Reading a nanobody against an Hpt domain, one replacement at a time

The target is an Hpt domain-containing protein from Lachnospiraceae, and the binder is a nanobody, a single antibody domain. Hpt domains are helical proteins best known for passing phosphate groups along bacterial signaling pathways. All structures and all effects on binding described here are computed by a structure prediction model; none has been measured at the bench.

Target sequence: MLLKECYDSFGGSYETIMQRLPREETVKKFALKFLSDPSFGDLHKALECGDYERAFLAAHSLKGVSSNLAFARLSISSGELTELLRDRESRIPDEESCRELFERVTTDYEAVTKALMELEQNSEADV
Starting binder sequence: QVKLQESGGGLVQPGGSLRLSCASSVPISDSARLGWYRQAPGKQRELVAGIINGPVTYYADSVKGRFTISRDDAKNTVFLQMNSLTTEDTAVYYCNAKGSSDDDDYDYWGQGTQVTVSS

This is the structural model for those sequences.
């Protein structure tokens, strides 16, 4: 799988990330480290516990990492969830809205991780 | 060091099922990635199934719909349920655990368990 095809498959911006990092090898290295980023797991755990403060922090971190790696679609969906959870004054977010946005984040996250795992597998086969 | 120990392999007829287990000496709740790989004779090791950061699972196209990866954090064990087995599934199966992005040294492999699908 080519790196551009990988980015295209999950709605990432290959053009954007290549402007930020000079070599595809470097982009690939940092993108693959995303498979070990804890933000999605932390978000999932926080929402299961109803800990919306921690959920906000995790969603915000996921948005930030996704934006830095030019995972545009995931950055947008995690950003929307971040804004839902960015409630001051102890408001509890609407549970149906939170579930819907988290499902969207999960879908986008799965697309990213599937493509990155295929990219990683192909690289290991070349060695 | 971390020890991963696979079990549950064996000889099975085509169409049969096996359940593999991978016991870990450390909490698997701290692993960012858990996976099952396989290596057939003369072939390169390939990823079969994985769990990434909670509920996210991955399956290779060749096993999708037939294999199910799962975890039990309380028992520190990862499972691979393998149904509708064919001779193409014959391989040594390896368990793997990888840490978060902050721990680049956390990449551990089991010793492997043989699965043989033959009439």
């Amino acid at each position: 799988m080519l790196l551009k095809e990988c980015y295209d498959s999950f709605g990432g911006s290959y053009e954007t990330i290549m402007q930020r990092l000079p070599r595809e090898e470097t982009v690939k290295k940092f993108a693959l480290k995303f498979l070990s980023d804890p933000s999605f797991g932390d978000l999932h755990k926080a929402l299961e516990c109803g800990d919306y403060e921690r959920a906000f922090l995790a969603a915000h971190s996921l948005k930030g990492v996704s934006s830095n790696l030019a995972f545009a679609r995931l950055s947008i969906s995690s950003g929307e969830l971040t804004e839902l959870l960015r409630d001051r004054e102890s408001r509890i977010p609407d549970e149906e809205s939170c579930r819907e946005l988290f499902e969207r984040v999960t879908t986008d996250y799965e697309a990213v991780t599937k493509a990155l795992m295929e990219l990683e597998q192909n690289s290991e086969a070349d060695v | 060091q971390v020890k991963l120990q696979e079990s549950g392999g064996g000889l099975v007829q085509p169409g049969g099922s096996l359940r593999l287990s991978c016991a870990s000496s450390v909490p698997i709740s701290d692993s960012a990635r858990l996976g099952w790989y396989r290596q057939a004779p003369g072939k390169q090791r390939e990823l079969v199934a994985g769990i990434i950061n909670g509920p996210v699972t991955y399956y290779a196209d060749s096993v999708k719909g037939r294999f199910t990866i799962s975890r039990d954090d309380a028992k520190n064990t990862v499972f691979l349920q393998m149904n509708s087995l064919t001779t193409e599934d014959t391989a040594v199966y390896y368990c793997n655990a990888k840490g978060s992005s902050d721990d680049d040294d956390y990449d551990y492999w089991g010793q492997g368990t043989q699965v043989t699908v033959s009439s």

Residues are numbered sequentially along each chain, not by an antibody scheme. Consider how the starting design sits. It lies across target helices, with a target loop at one edge. In the first binding loop (CDR1), the binder's Arg33 rests on the target's Leu35 and forms a salt bridge with Glu120. The second loop (CDR2) supplies Ile52, Asn53, Pro55, Val56 and Tyr58, which face a surface including the target's Phe40, His44, Tyr109, Lys114 and Met117. In the third loop (CDR3), Gly99 and Ser101 hydrogen-bond through their backbones to the target's Ser36. From the framework, Arg45 and Leu47 make backbone hydrogen bonds to Gln121. This is the first template, and each design below is compared with the template of its moment.

How does the R33V/P55V design bind the target compared with the template? In CDR1, Arg33 touches the target's Leu35 and pairs with Glu120; in CDR2, Pro55 rests on His44. Both become valine, which is greasy and uncharged.
Result: It is predicted to bind far more weakly than the template, which stays as it was. The model finds no reliable placement for either valine. Since the replacements arrive together, the contacts cannot say which one does the damage.

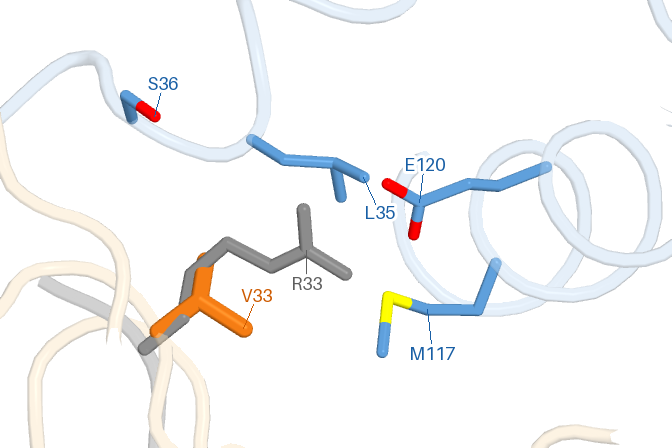
Close-up of R33V, with the old side chain in gray, the new one in orange and the target's Leu35, Ser36, Met117 and Glu120 in blue. Here and below, any dashes link polar atoms that lie close in one sampled model; the description keeps to bonds found in a majority of the models.

How would V56L change the binder's engagement with the target? Val56, in CDR2, lies against the target's Phe40, Tyr109 and Glu110. Leucine is just as greasy but larger.
Result: It is predicted to weaken engagement, plainly though not drastically, and the template is kept. Leu56 still meets Glu110 but loses Phe40 and Tyr109. The likely reason is size, since the polarity hardly changes.

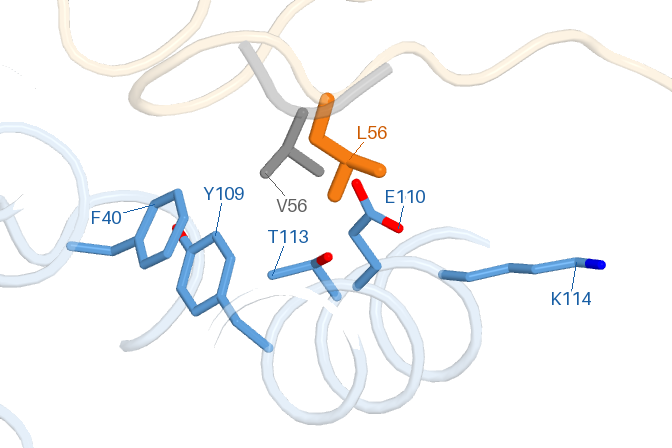
Close-up of V56L, with the target's Phe40, Tyr109, Glu110, Thr113 and Lys114.

Is I52H/N53T/V56L positive, negative or null for predicted affinity? All three positions are in CDR2. Ile52 packs against the target's Met117; the side chain of Asn53 hydrogen-bonds to Tyr109 and to the backbone of Leu35 and Asp37; Val56 covers Phe40, Tyr109 and Glu110.
Result: Negative, most likely, and by a large margin; the template does not change. No trustworthy pose emerges for any of the new side chains. Placing polar histidine where greasy isoleucine met Met117 may contribute, but the trio cannot be untangled.

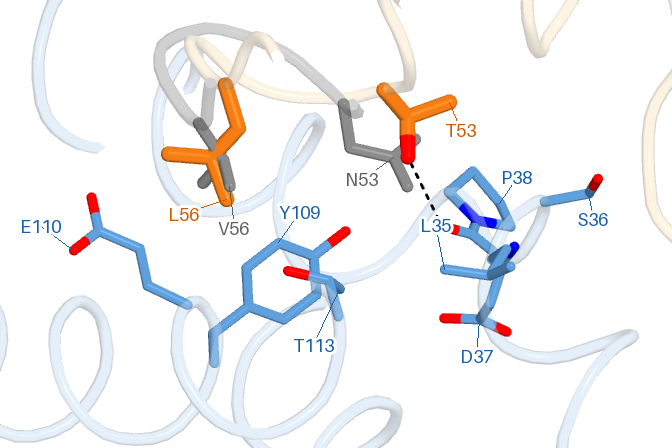
Close-up of N53T and V56L, with the target's Leu35, Ser36, Asp37, Pro38, Tyr109, Glu110 and Thr113.

How does I52V/N53S/P55V alter the interaction between binder and target? The same loop is involved: Ile52 on the target's Met117, Asn53 with its hydrogen bonds to Tyr109 and to the backbone of Leu35 and Asp37, and Pro55 on His44. Each replacement is modest in size.
Result: The interaction is predicted to be enhanced, a plain gain, and all three replacements pass into the new template. Val52 packs on Thr113 as well as Met117, Ser53 keeps a hydrogen bond to Tyr109 and packs on it, and Val55 reaches Phe40 besides His44. Elsewhere, Ser29 gains a backbone hydrogen bond to Lys45. Perhaps the smaller side chains at 52 and 53 allow a closer fit, though no single replacement can take the credit.

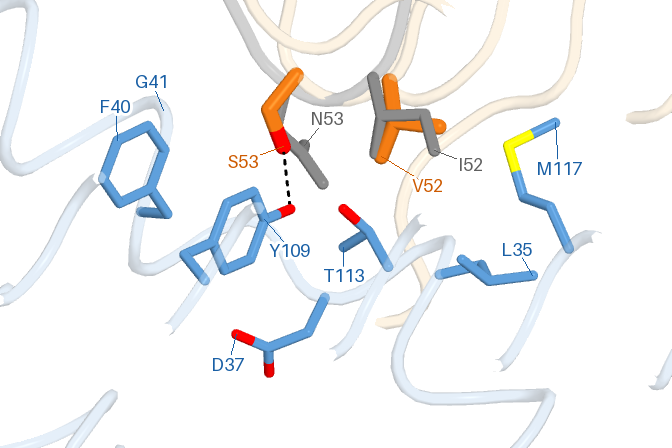
Close-up of N53S and I52V, with the target's Leu35, Asp37, Phe40, Gly41, Tyr109, Thr113 and Met117.

How does V56L bind compared with this new template? The question returns because the surroundings have changed: Val56 now packs on the target's Tyr109, Glu110 and Lys114.
Result: It is predicted to bind far more weakly, so valine stays. Leu56 holds on to Tyr109 and Glu110 but loses Lys114, and the binder's Tyr58 drops its contact with Glu118. Again the extra size of leucine is the likely culprit, as the change in chemistry is otherwise small.

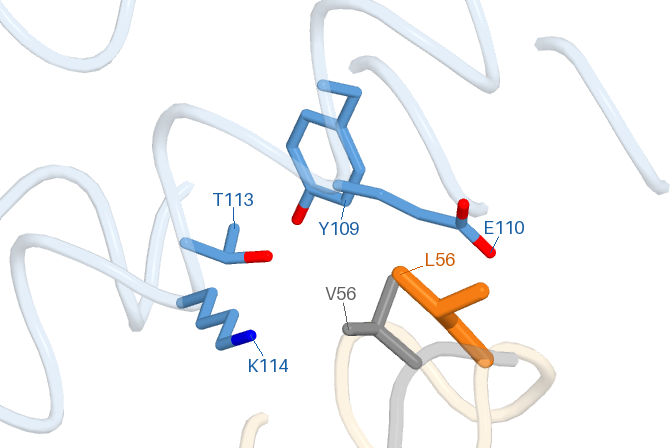
Close-up of V56L, with the target's Tyr109, Glu110, Thr113 and Lys114.

How would T57K/Y58E change engagement with the target? Thr57, in CDR2, only grazes the target's Lys114. Its neighbor Tyr58 lays an aromatic ring on Met117 and Glu118.
Result: It is predicted to weaken engagement greatly, and neither replacement is kept. No dependable pose is found for Lys57 or Glu58. An acidic side chain in place of an aromatic one, near the target's own Glu118, is a plausible cause, but the effect of Lys57 is not separated.

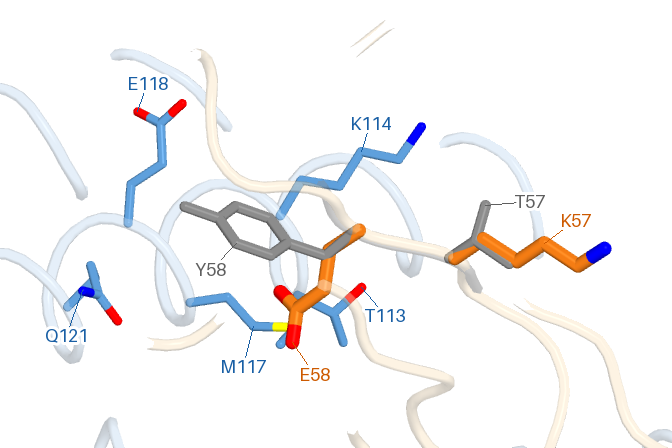
Close-up of Y58E and T57K laid onto the template's pose, with the target's Thr113, Lys114, Met117, Glu118 and Gln121.

Is Y58H positive, negative or null for predicted affinity? Tyr58 still packs on the target's Met117 and Glu118. Histidine is also aromatic, but smaller and more polar.
Result: Positive, most likely, by a plain margin, and His58 joins the template. It hydrogen-bonds to the target's Thr113 and packs on Thr113, Lys114 and Met117. Elsewhere, the binder's Asp105 gains a salt bridge with Lys33, while Ser101 loses its backbone hydrogen bond with Ser36. The likely reason is that histidine combines a flat ring with a polar group that Thr113 can answer.

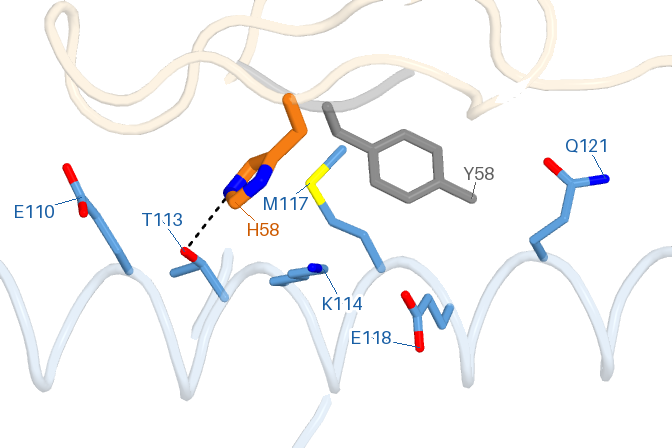
Close-up of Y58H, with the target's Glu110, Thr113, Lys114, Met117, Glu118 and Gln121.

How does A32F/R33H/S100N alter the interaction? In CDR1, Ala32 packs on the target's Ser36, and Arg33 packs on Leu35 and pairs with Glu120. In CDR3, Ser100 lightly touches Ser36.
Result: The interaction is predicted to be greatly diminished, and the template stands. The whole pose shifts: Phe32 and Asn100 have no lasting contact, and His33 merely grazes Met117. A bulky phenylalanine in place of tiny alanine may help force the shift, though the other replacements could share the blame.

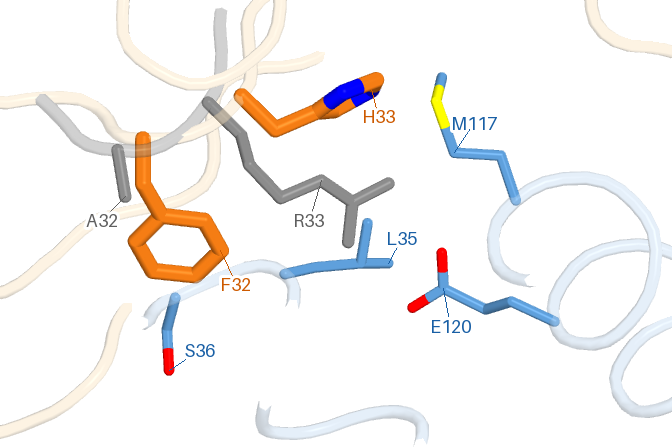
Close-up of R33H and A32F, with the target's Leu35, Ser36, Met117 and Glu120.

How does S29R/S53T bind compared with the template? Ser29, in CDR1, sits lightly by the target's Lys45. Ser53, in CDR2, hydrogen-bonds to Tyr109 and packs against it.
Result: It is predicted to bind more weakly, a plain loss, and both serines remain. Arg29 finds no stable partner; Thr53 keeps the hydrogen bond to Tyr109 but not the packing. Like charge between Arg29 and the target's Lys45 is one possible reason, with the share of Thr53 unknown.

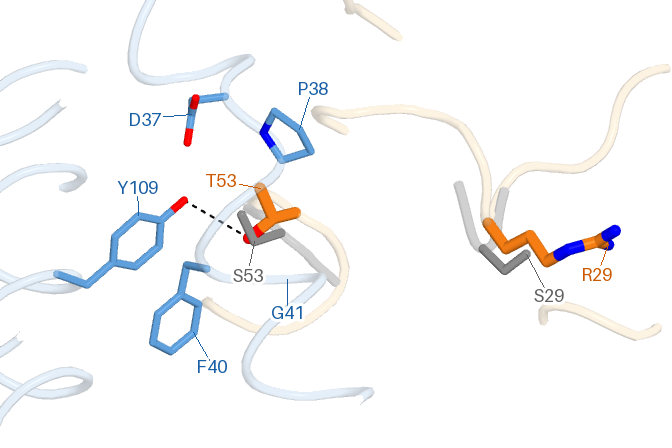
Close-up of S53T and S29R, with the target's Asp37, Pro38, Phe40, Gly41 and Tyr109.

How would S53P/V56L change engagement? Ser53 bonds to and packs on the target's Tyr109, while Val56 covers Phe40, Tyr109 and Glu110.
Result: It is predicted to weaken engagement severely, and the template is unchanged. Pro53 turns up against the target's Ser36 and Asp37, while Leu56 keeps the neighbors valine had. Proline has no side-chain hydroxyl to bond with Tyr109, a likely part of the loss, although Leu56 comes along with it.

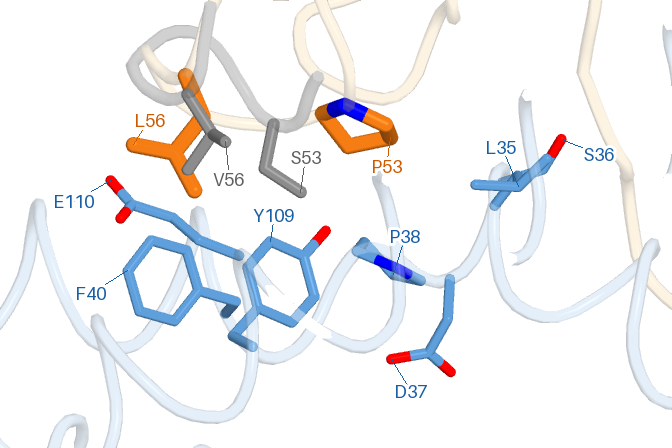
Close-up of S53P and V56L, with the target's Leu35, Ser36, Asp37, Pro38, Phe40, Tyr109 and Glu110.

Is S29N/S53R/H58Y positive, negative or null for predicted affinity? Ser29 is near the target's Lys45, Ser53 engages Tyr109, and His58 bonds to Thr113 while packing on Thr113, Lys114 and Met117. The last replacement restores the original tyrosine.
Result: Negative, most likely, and strongly so; nothing is carried forward. None of the three new side chains settles into a believable position, so the contacts offer no explanation and the blame cannot be divided.

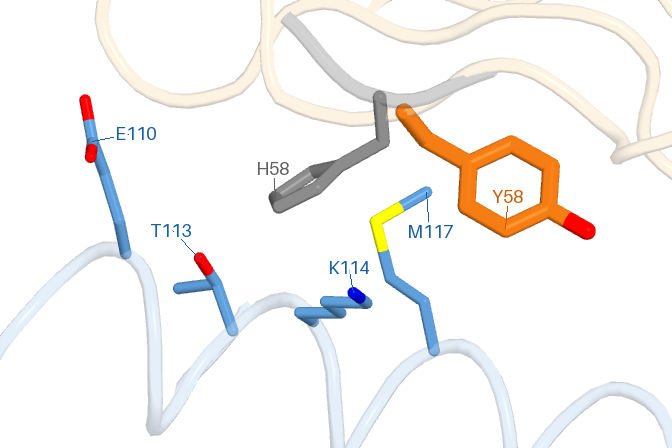
Close-up of H58Y laid onto the template's pose, with the target's Glu110, Thr113, Lys114 and Met117.

How does R33A/T57K alter the interaction? Arg33 packs on the target's Leu35 and holds a salt bridge with Glu120. Thr57 has no lasting contact. One replacement removes a charge, and the other adds one.
Result: The interaction is predicted to be enhanced, a plain gain, and both replacements enter the template. Ala33 still packs on Leu35, and Lys57 touches nothing steadily. The binder's Tyr37 now hydrogen-bonds to the backbone of Met117 and packs on Glu120, while Ser31 meets Pro38; Val52 and His58 give up Met117. Small alanine may make room for this rearrangement, but the pair is not separated.

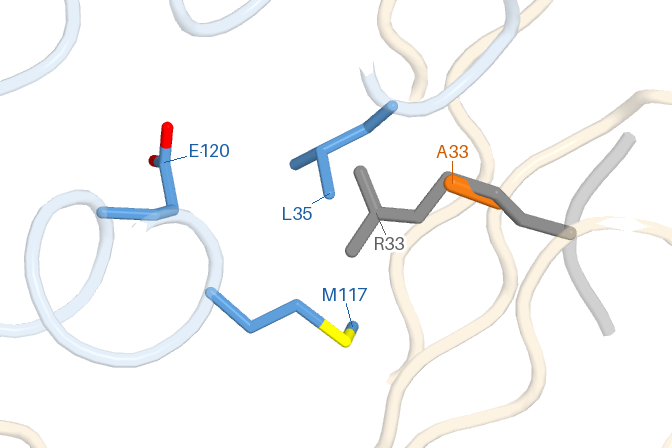
Close-up of R33A, with the target's Leu35, Met117 and Glu120.

How does D30G/K98R bind compared with the template? Asp30, in CDR1, forms a salt bridge with the target's Lys45. Lys98, in CDR3, packs on Leu35 and Glu120 and forms a salt bridge with Glu120. Glycine has no side chain to offer; arginine keeps the positive charge.
Result: It is predicted to bind about as well as the template, which is retained. Gly30 has no steady contact, and Arg98 only skims Leu32, Leu35, Ser36 and Gln121. Leu47 loses its backbone hydrogen bond to Gln121 but gains packing on Glu118. The listed losses look larger than the outcome, and the contacts do not explain why.

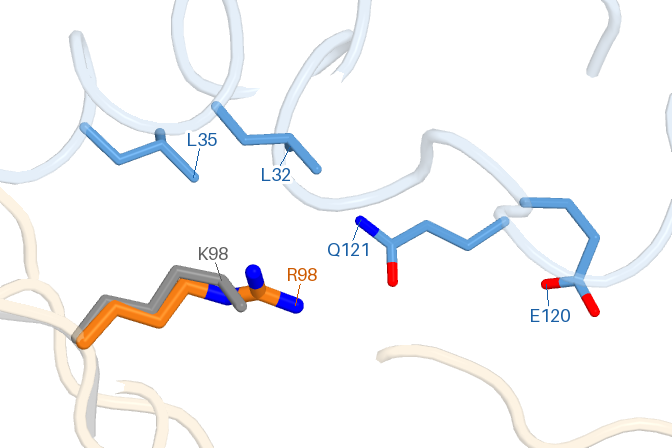
Close-up of K98R, with the target's Leu32, Leu35, Glu120 and Gln121.

How would V52I/S100D change engagement? Val52, in CDR2, packs on the target's Tyr109 and Thr113; Ser100, in CDR3, lightly touches Ser36.
Result: It is predicted to weaken engagement, plainly, and the template remains. Yet Ile52 reaches more of the target, adding Leu35 and Met117, while Asp100 touches Ser36 as lightly as serine did. The contacts do not account for the loss, a useful reminder that more touching is not always better.

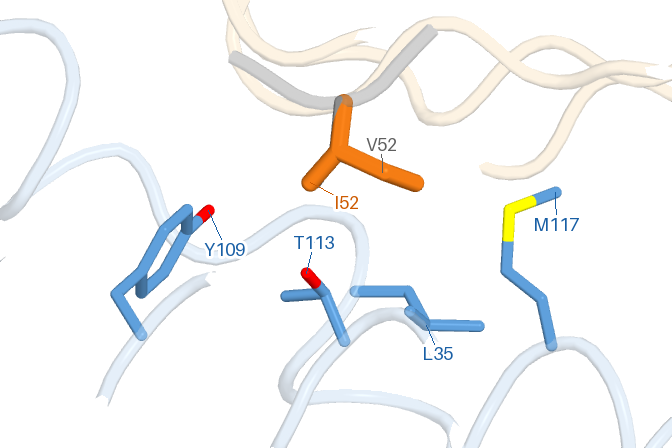
Close-up of V52I, with the target's Leu35, Tyr109, Thr113 and Met117.

Is D30G/A33V positive, negative or null for predicted affinity? Asp30 pairs with the target's Lys45, and Ala33 packs on Leu35.
Result: Negative, most likely, by a large margin, so Ala33 and Asp30 both stay. Gly30 loses the salt bridge, while Val33 adds Met117 to Leu35. The binder's Ser31 leaves Pro38. Valine's added bulk at 33 may be what fits poorly, though D30G is present too.

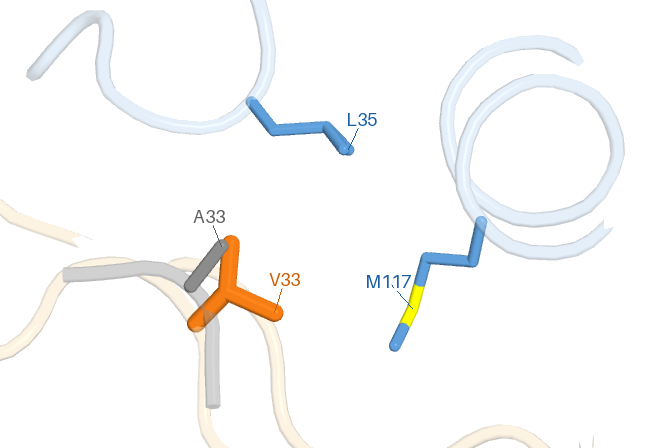
Close-up of A33V, with the target's Leu35 and Met117.

How does H58Y, now alone, alter the interaction? His58 packs on the target's Glu110, Thr113 and Lys114, and its side chain hydrogen-bonds to Thr113 and to the backbone of Lys114.
Result: The interaction is predicted to be greatly diminished, and histidine is kept. Tyr58 retains the bond to Thr113 and gains Met117, but the bond to the backbone of Lys114 is gone. Elsewhere, Tyr37 leaves Glu120 and Ser53 no longer packs on Tyr109. The lost polar contact is the likeliest reason.

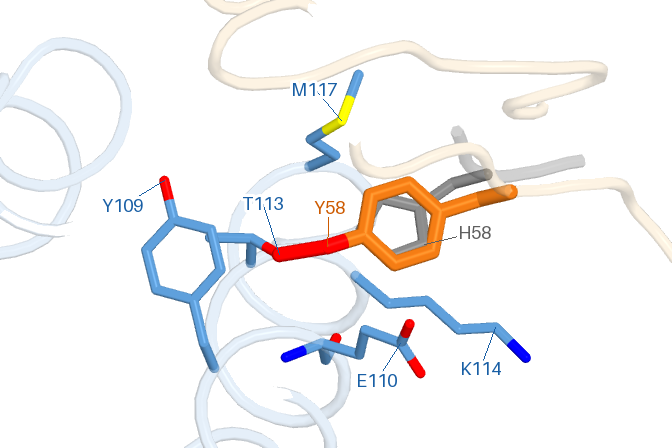
Close-up of H58Y, with the target's Tyr109, Glu110, Thr113, Lys114 and Met117.

How does D30G/K57T/S101G bind compared with the template? Asp30 holds its salt bridge with the target's Lys45, whereas Lys57 and Ser101 have no steady contact.
Result: It is predicted to bind about as the template does, and the template is not replaced. None of the new residues makes a lasting contact. The exposed salt bridge to Lys45 may be worth little here, although small effects could cancel among three replacements.

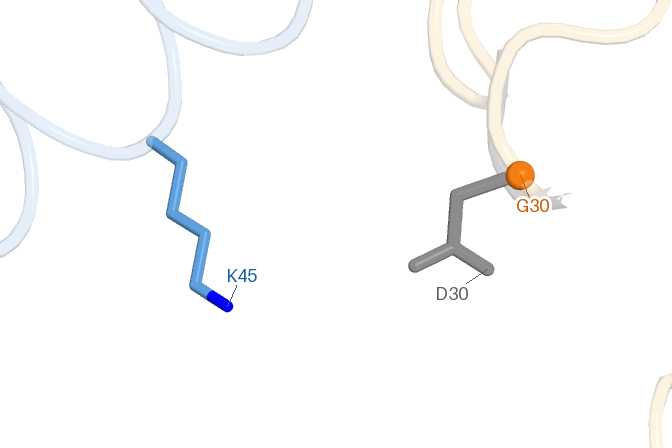
Close-up of D30G, with the target's Lys45.

The overall best is therefore the template carrying R33A/I52V/N53S/P55V/T57K/Y58H, predicted to bind far better than the starting design.
Final binder sequence: QVKLQESGGGLVQPGGSLRLSCASSVPISDSAALGWYRQAPGKQRELVAGIVSGVVKHYADSVKGRFTISRDDAKNTVFLQMNSLTTEDTAVYYCNAKGSSDDDDYDYWGQGTQVTVSS

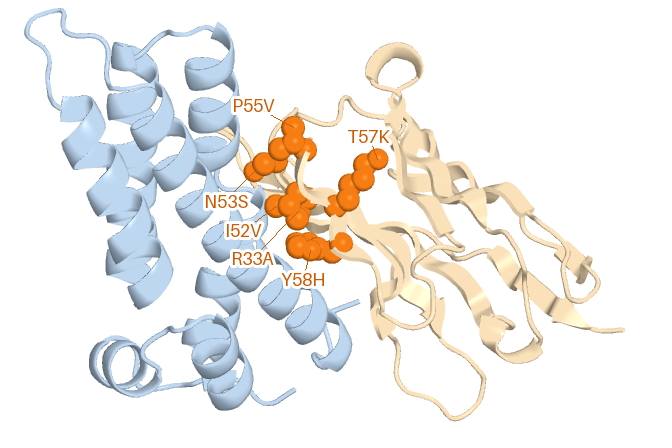
The whole final complex, with the target in pale blue, the binder in pale orange and the side chains that differ from the start as orange spheres.

What, then, does this target want from a binder? The predictions favor a compact, well-fitted CDR2 over the target's Tyr109, Glu110, Thr113 and Lys114. Position 58 is the clearest lesson: histidine, aromatic and polar, is favored over tyrosine in both directions of the single exchange, and glutamate fares badly in company with Lys57. Position 56 wants valine; leucine alone loses against two different templates. Position 53 favors serine, small and able to hydrogen-bond to Tyr109; threonine, proline and arginine all appear in losing combinations, so their individual costs are less certain. Valine at 52 and 55 belongs to a successful trio, but its separate worth is unproven.

At position 33, the predictions favor small alanine against Leu35, while valine appears only in designs that lose heavily. The target's Glu120 still has positive partners in the final model, Lys98 and Arg45, and Asp105 pairs with Lys33. Positions 30, 57 and 101 seem tolerant, at least in the combinations tried. What to avoid is extra bulk at 56 and probably at 33, acidic charge at 58, and the assumption that every added contact or salt bridge improves predicted binding.